Q: The site's most distinctive residue is a loop glutamate, paired with another and contacted by all three binding loops of a nanobody. The target is a tetratricopeptide repeat protein from Rhizobium: MPEPRRKWDAAIWLHASIGDAQREDGDLIGALESFQQAAASSDGYANSFVQLGIGTCLYDLGRQEESTDPLLRAYMGEGEEIFEESNPEYLDHLRERKLIG

The binder, numbered sequentially rather than by an antibody scheme, starts as: QVQLVESGGGLVQAGDSLRLSCAASGRTGSLRSVAWFRQAPGKEREFVAAILWSRGRTYYADSVRGRFTISKDNAKNTVNLRMNSLKSEDTAIYYCAARGGLFVIFVDEEFFYRYWGQGTQVTVSS

Predicted starting complex, target first:
Amino acid sequence: MPEPRRKWDAAIWLHASIGDAQREDGDLIGALESFQQAAASSDGYANSFVQLGIGTCLYDLGRQEESTDPLLRAYMGEGEEIFEESNPEYLDHLRERKLIG
Amino acid sequence: QVQLVESGGGLVQAGDSLRLSCAASGRTGSLRSVAWFRQAPGKEREFVAAILWSRGRTYYADSVRGRFTISKDNAKNTVNLRMNSLKSEDTAIYYCAARGGLFVIFVDEEFFYRYWGQGTQVTVSS
Repeated sequence: MPEPRRKWDAAIWLHASIGDAQREDGDLIGALESFQQAAASSDGYANSFVQLGIGTCLYDLGRQEESTDPLLRAYMGEGEEIFEESNPEYLDHLRERKLIG
Repeated sequence: QVQLVESGGGLVQAGDSLRLSCAASGRTGSLRSVAWFRQAPGKEREFVAAILWSRGRTYYADSVRGRFTISKDNAKNTVNLRMNSLKSEDTAIYYCAARGGLFVIFVDEEFFYRYWGQGTQVTVSS
């Protein structure tokens, strides 16, 4: 299992947690903004979970081509397990483009 | 909103079995995992077991693996924790917790669980 919270900068953690909650409530635009704030915080751009937040929000907003890069970054950093219980279309999106196996 | 209500706690003797239930109501269609946590007096709350809502994969803390079984009853929207071979160190308040967020891989991290029951006391006497 990954080492979730003790490795995260407080600003990354704050913005990503807000984004996660906003997304859960159906506020995809707000969630995307929050995850982008997390990406802009410290080394948040390199955080696979921040990238998952960005990619899934873009995908669900209908901006599927923009979602490719952040979804791929999330996969490359944490593998298939980061997508557990998520919409299977996210991984299918990457598979259809032959970016993953 | 999701509401969680635990039941089934009580006083038992070492070696006994007990079954806890967690009834979920409200917008349960958005849930991604349900877990049990416990807190003994003077100790930090610790992860016990989790079940993924759709796939049903289960996870257990090392201290309970082989003795406890988490399961889900889809018809009743309940999650059960069957506790066998109870020990005095299992004495704690047991909390049901649920989450719907993206970071489901962190099954044992209480911070990611948005919804919590009030807890049910389990006391195991020698």

How do they meet?

A: Every structure and binding outcome here is computed, not measured. That glutamate, target E85, and its neighbor E84 face the binder's CDR2. CDR3 lays hydrophobic side chains against target P2, P4, W13, F35 and F49, and also reaches the acidic D20, E24 and D25.

Q: Which direction does predicted affinity move with G to M at binder position 101?

A: Downward. G101, in CDR3, only grazes target D20 and E24, and with methionine the binder cannot be placed reliably. The loop may need glycine's small size or backbone freedom here. The starting design stays.

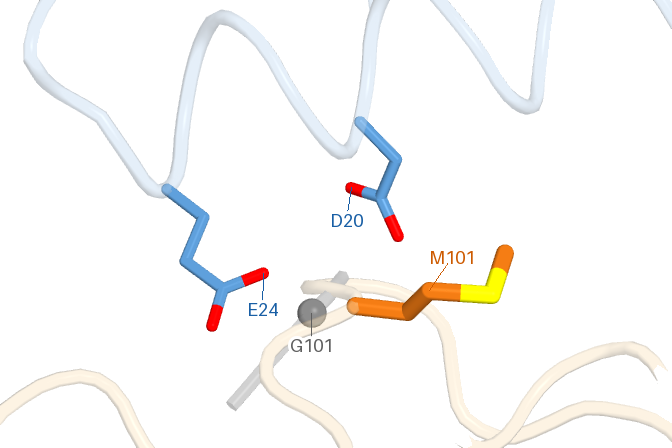
G to M at position 101 near target D20 and E24, with the old side chain gray, the new one orange and target residues blue. Here and below, any dashes link polar atoms that lie close in one sampled model; a bond that most other predictions lack is treated as absent in the text.

Q: In which direction does L to V at position 52 push predicted binding?

A: Nowhere; it stays put. The binder's L52, in CDR2, rests against target E84 and E85, while the shorter valine reaches only E85. That extra reach seems to matter little, and leucine stays.

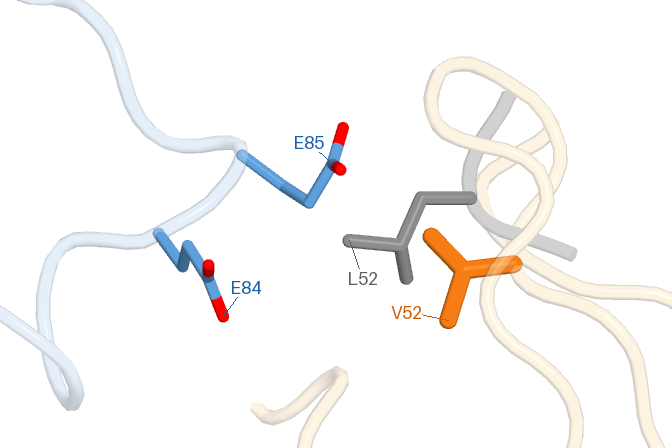
L to V at position 52, with target E84 and E85.

Q: Is F to L at position 103 predicted to strengthen binding?

A: Yes, it strengthens predicted binding. This CDR3 phenylalanine lies against target D20, F35 and F49. Leucine gives up F49, keeps the others and adds a backbone hydrogen bond to D20, while binder R99 gains a salt bridge there. A smaller hydrophobic group may let the loop settle better. This becomes the best design so far.

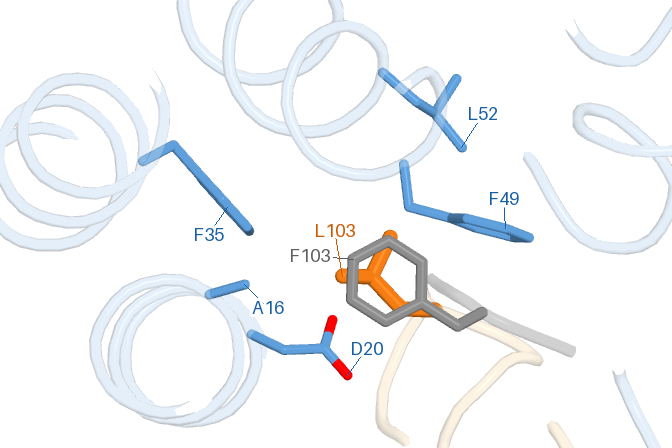
F to L at position 103, with target D20, F35 and F49.

Q: Is modelled binding enhanced by R to K at position 32 with R to N at position 57?

A: No, diminished, so neither is kept. In CDR1, lysine preserves arginine's hydrogen bond to the backbone of target E85. In CDR2, R57 forms salt bridges with target E81 and E84, whereas asparagine only brushes E84. Losing that charge pairing is the likelier cause, though it is not isolated.

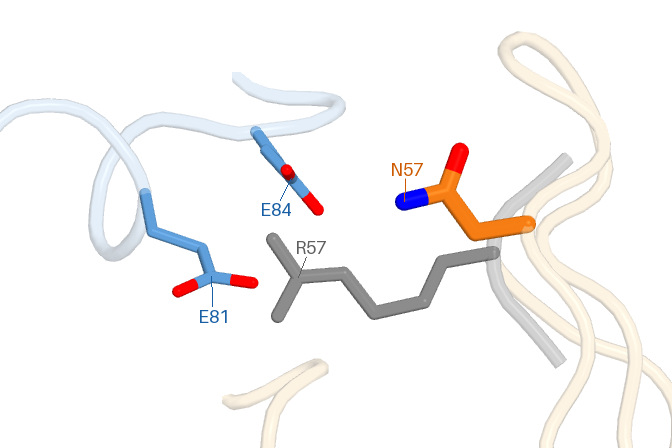
R to N at position 57, with target E81 and E84.

Q: Might G to L at position 56 with F to E at position 106 be expected to bind more poorly?

A: Yes, poorer binding is expected, and both are dropped. In the best design so far, CDR3's F106 covers target W13, A16, S17 and D20. Glutamate instead hydrogen-bonds to target W8, and the binder shifts. A charge probably suits that patch badly, but CDR2's position 56 also changes, losing its faint contact with target E85.

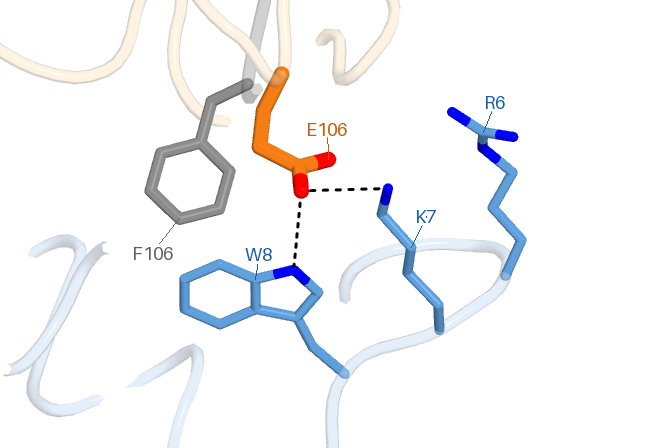
F to E at position 106, with target R6, K7 and W8 and the old binder laid onto the new pose.

Q: Is the binder predicted to bind better with S to Y at position 54 and Y to R at position 59?

A: No, worse, and the pair is set aside. Both sit in CDR2. S54 hydrogen-bonds to target E85 through backbone and side chain, while tyrosine hardly reaches it. Y59 leans on target P2, and arginine finds no lasting partner. Either loss could be responsible.

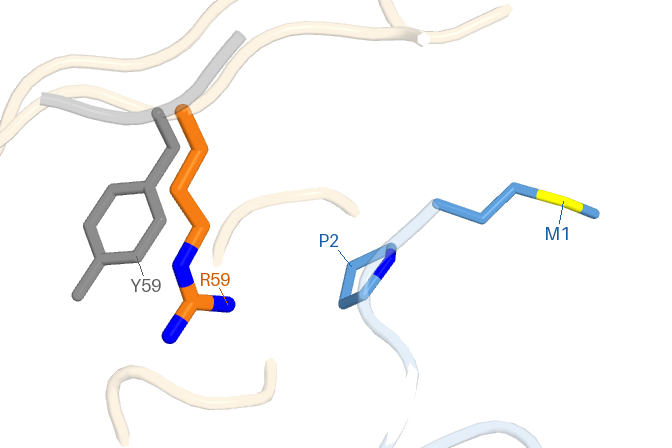
Y to R at position 59, with target M1 and P2.

Q: Which way does computed affinity move with R to N at position 55 and I to Y at position 105?

A: Downward, so neither carries forward. In CDR2, N55 keeps the backbone hydrogen bond to target E85 and adds hydrogen bonds to E84 and E85. In CDR3, I105 nestles among target P2, P4, R5, W8 and F49, but tyrosine retains only F49. A poor fit of the larger ring is the more plausible explanation.

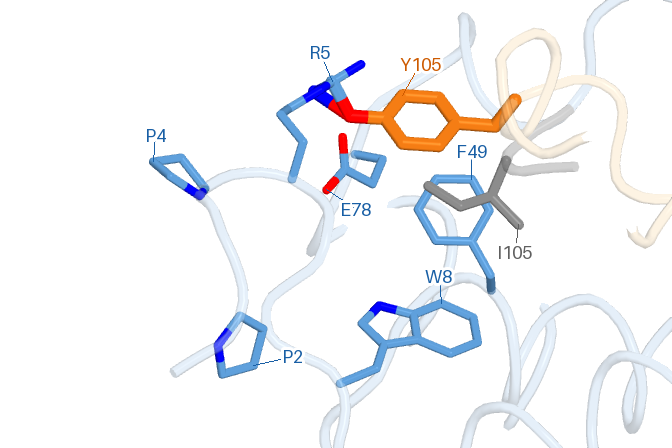
I to Y at position 105, with target P2, P4, R5, W8 and F49.

Q: In which direction do L to R at position 52 and R to L at position 55 push predicted binding?

A: Downward, and the swap is discarded. Binder R52 gains a salt bridge to target E85, and L55 keeps the backbone hydrogen bond there. Those local contacts do not explain the decline. It may arise in CDR3, where L102 loses target T56 and S86, and G101 loses its hydrogen bond to target E24.

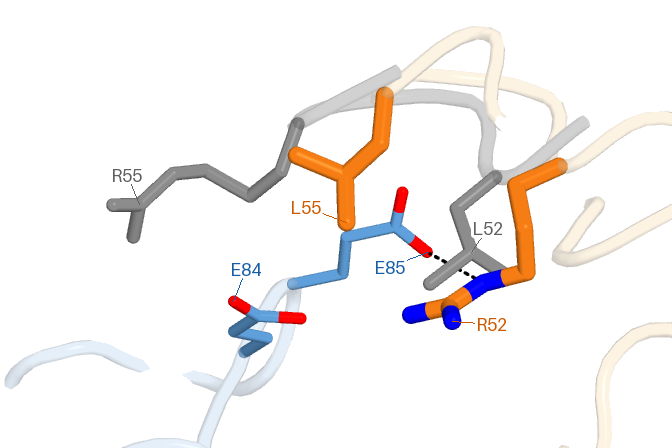
L to R at position 52 and R to L at position 55, with target E84 and E85.

Q: Do G to A at position 56 and R to Y at position 114 strengthen modelled binding?

A: No, predicted binding gets much weaker, with no dependable arrangement of the complex. G56 only skims target E85, but CDR3's R114 forms salt bridges with target E24 and D25 and hydrogen-bonds to the backbone of A21. Tyrosine cannot supply that charge, which probably matters most. Neither substitution stays.

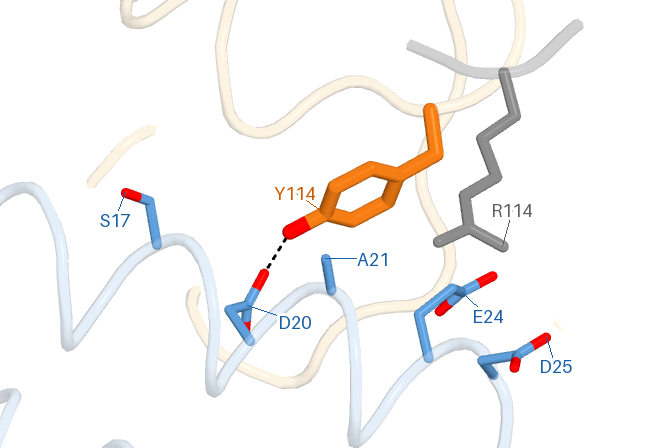
R to Y at position 114, with target A21, E24 and D25.

Q: Is predicted binding enhanced by G to R at position 101 with D to E at position 108?

A: No, greatly diminished, and the binder's placement becomes uncertain. In the best design so far, G101's backbone hydrogen-bonds to target E24, and D108, also in CDR3, touches target M1 and pairs with R5. As with methionine, a long side chain at 101 may crowd the loop despite the attractive charge. Both are dropped.

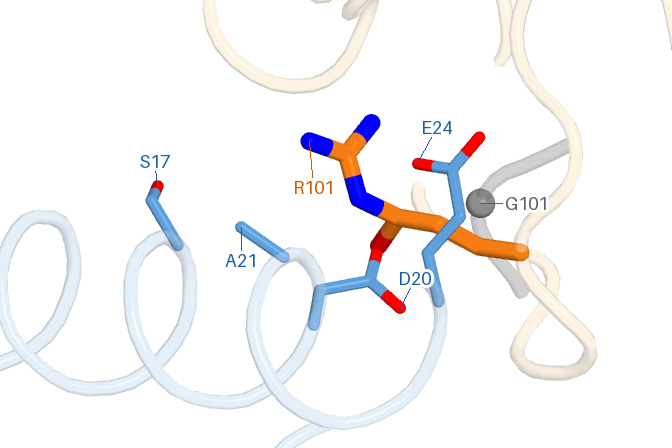
G to R at position 101, with target D20 and E24.

Q: Might L to V at position 103 with D to L at position 108 be expected to bind more poorly?

A: Yes, far poorer binding is expected, and no trustworthy complex emerges. Valine is shorter and branches near the backbone, which could upset L103's fit against target D20 and F35. Leucine at 108 cannot pair with target R5. Their effects cannot be separated, and neither is kept.

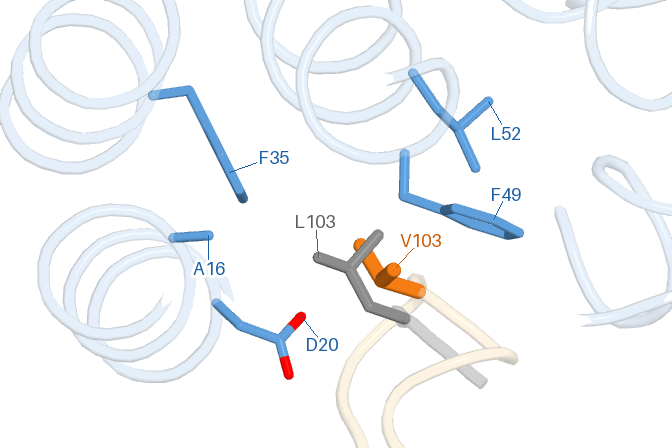
L to V at position 103, with target D20, F35 and F49.

Q: Is the binder predicted to bind better with V to L at position 104 and D to G at position 108?

A: Yes, much better, making this the best design so far. In CDR3, V104 only brushes target P2 and F49, whereas leucine rests against target E84. G108 gives up the salt bridge to target R5, and binder F106 gains target P4 and W8. Longer reach, a more flexible loop or both may help; neither substitution earns the credit alone.

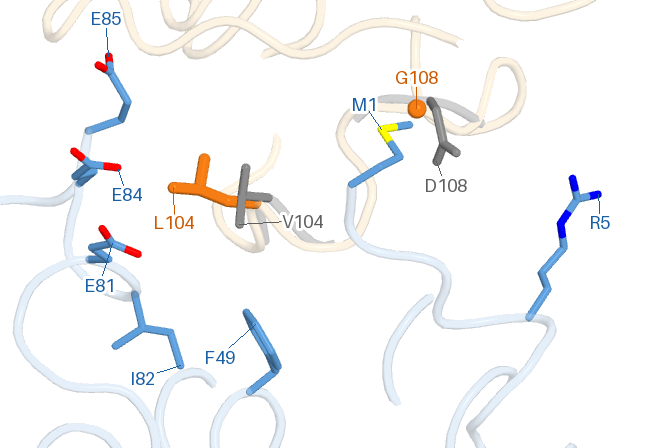
V to L at position 104 and D to G at position 108, with target M1, R5, F49 and E84.

Q: Which direction does predicted affinity move with S to R at position 54?

A: Nowhere; it stays put. Arginine keeps the backbone hydrogen bond to target E85 and lies against that residue in place of serine's side-chain hydrogen bond. The trade appears even, with no salt bridge forming, and serine stays.

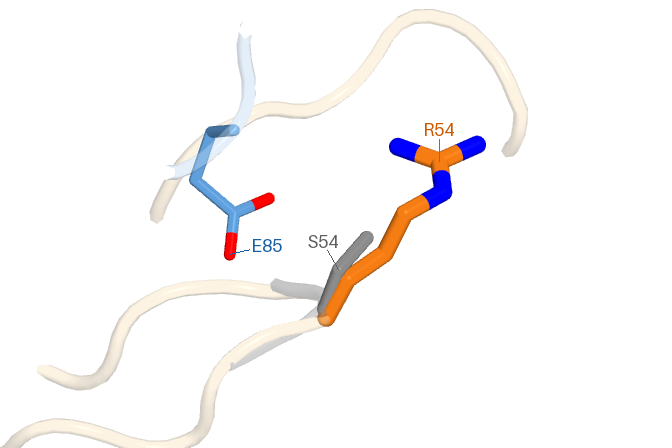
S to R at position 54, with target E85.

Q: In which direction does E to D at position 109 push computed binding?

A: Neither way. E109, in CDR3, sits at the fringe of target P4 and R5, and aspartate forms a salt bridge with R5. Such a pair may add little if water competes for both charges. Glutamate stays.

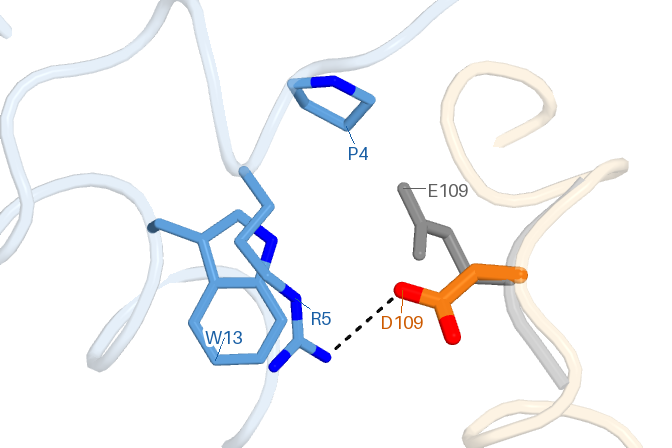
E to D at position 109, with target P4 and R5.

Q: Are S to R at position 54 and V to T at position 107 predicted to strengthen binding?

A: No, predicted binding gets much weaker, so both are dropped. R54 meets target E85 just as it does alone, where it makes no difference, so suspicion falls on CDR3's position 107. Valine rests on target P2, while the similarly shaped but polar threonine holds no consistent contact. This spot seems to need a nonpolar surface.

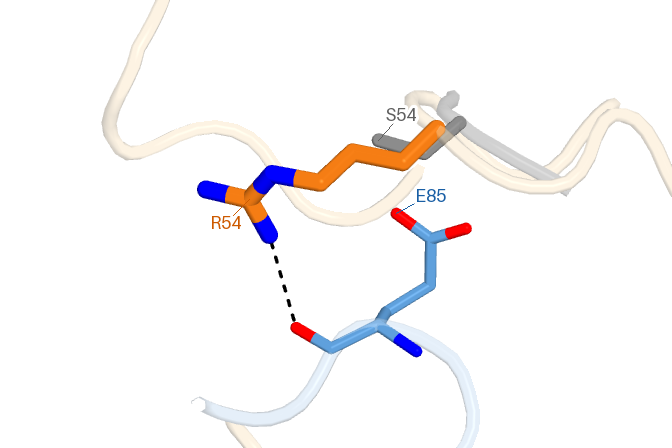
S to R at position 54, with target E85.

Q: Is modelled binding enhanced by I to F at position 105 with R to Y at position 114?

A: No, sharply diminished, and the binder finds no convincing position. I105's fit among target P2, P4, W8 and F49 is at stake, as are R114's salt bridges to target E24 and D25. An aromatic ring at either position also features in an earlier decline, so both are suspect. Neither is kept.

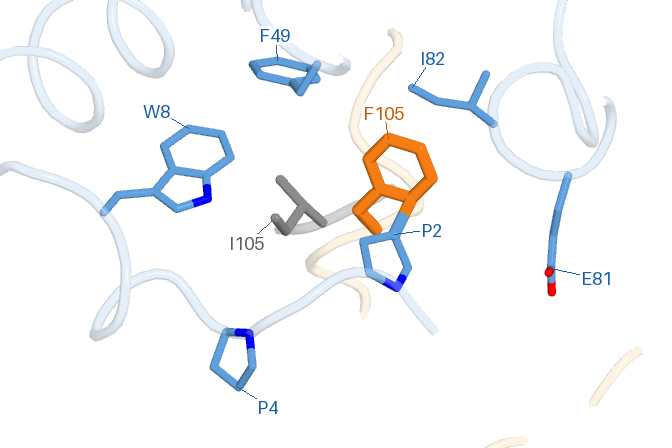
I to F at position 105, with target P2, P4, W8 and F49.

Q: Might L to I at position 31 with R to A at position 55 be expected to bind more poorly?

A: No; it should bind better, and it becomes the best design so far. CDR1's position 31 only grazes target E85 either way. A55 loses arginine's salt bridge to target E84 but still touches it and keeps the backbone hydrogen bond to E85. Binder F106 gains target W13. These contacts do not clearly explain the improvement, but that salt bridge appears dispensable.

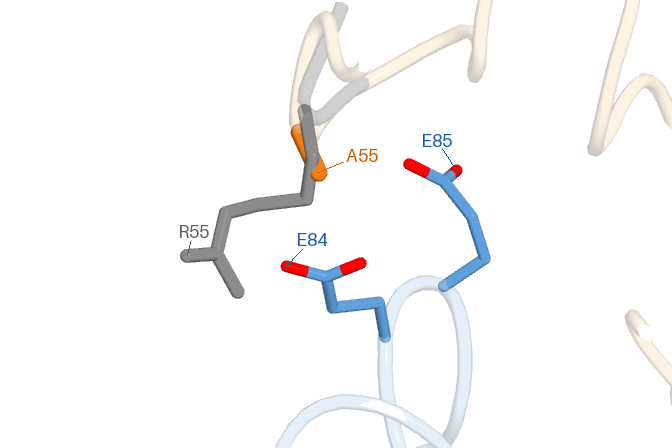
R to A at position 55, with target E84 and E85.

Q: Is the binder predicted to bind better with E to D at position 109 and R to Q at position 114?

A: No, far worse, and both are discarded. Position 109 trades contact with target P4 for a faint one with R5. Q114 loses arginine's whole hold on target A21, E24 and D25. Since D109 alone is neutral in an earlier design, the missing arginine is the probable cause.

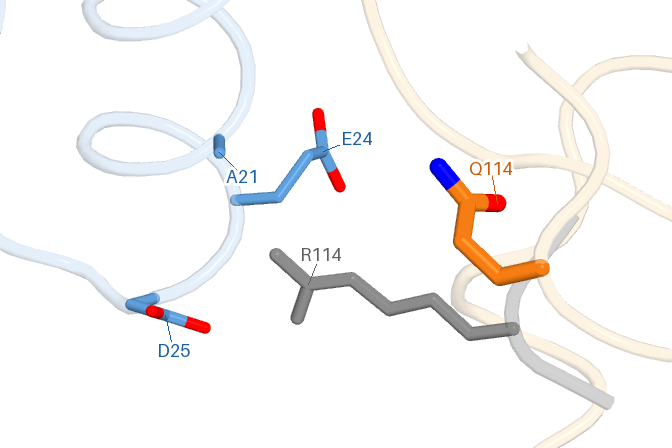
R to Q at position 114, with target A21, E24 and D25.

Q: Which way does predicted affinity move with R to K at position 32 and S to R at position 54?

A: It stays put, so neither is adopted. K32 still touches target E85, losing a hydrogen bond to its backbone but also an unfavorable closeness to target R23. R54 again keeps its backbone hydrogen bond to E85. This tolerance of lysine further implicates position 57 in the earlier decline.

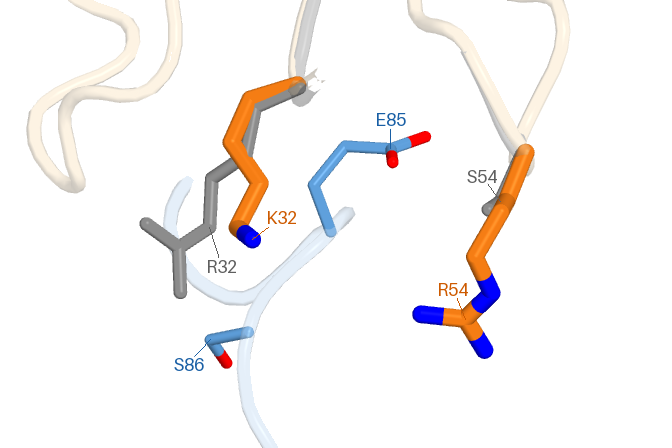
R to K at position 32 and S to R at position 54, with target E85 and S86.

Q: Which design is best overall?

A: The one carrying L to I at position 31, R to A at 55, F to L at 103, V to L at 104 and D to G at 108. It has a confidently modelled interface and is predicted to bind far better than the start: QVQLVESGGGLVQAGDSLRLSCAASGRTGSIRSVAWFRQAPGKEREFVAAILWSAGRTYYADSVRGRFTISKDNAKNTVNLRMNSLKSEDTAIYYCAARGGLLLIFVGEEFFYRYWGQGTQVTVSS

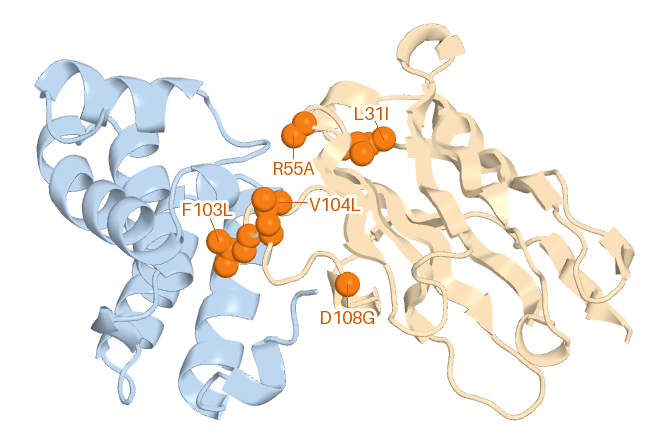
The final complex, with the target pale blue, the binder pale orange and side chains that differ from the start as orange spheres.

Q: What does this target want from a binder?

A: The predictions favor a hydrophobic CDR3 flanked by well-placed arginines. Binder L102 lies against target R23, L52 and T56, and L103 against F35 and F49, with both backbones hydrogen-bonding to D20. Binder L104 reaches target E84, I105 and V107 cover P2, and F106 spans P4, W13 and S17. R114 pairs with target E24 and D25, and R57 with E81 and E84, while the backbone at 54 and 55 holds E85.

They favor keeping glycine at 101 and avoiding a polar residue at 107 or any loss of R114. Less certainly, since the substitutions come in pairs, they disfavor valine at 103, aromatic rings at 105, an acid at 106 and losing R57. Extra salt bridges are no sure gain: the design with the best predicted binding does without those from positions 55 and 108.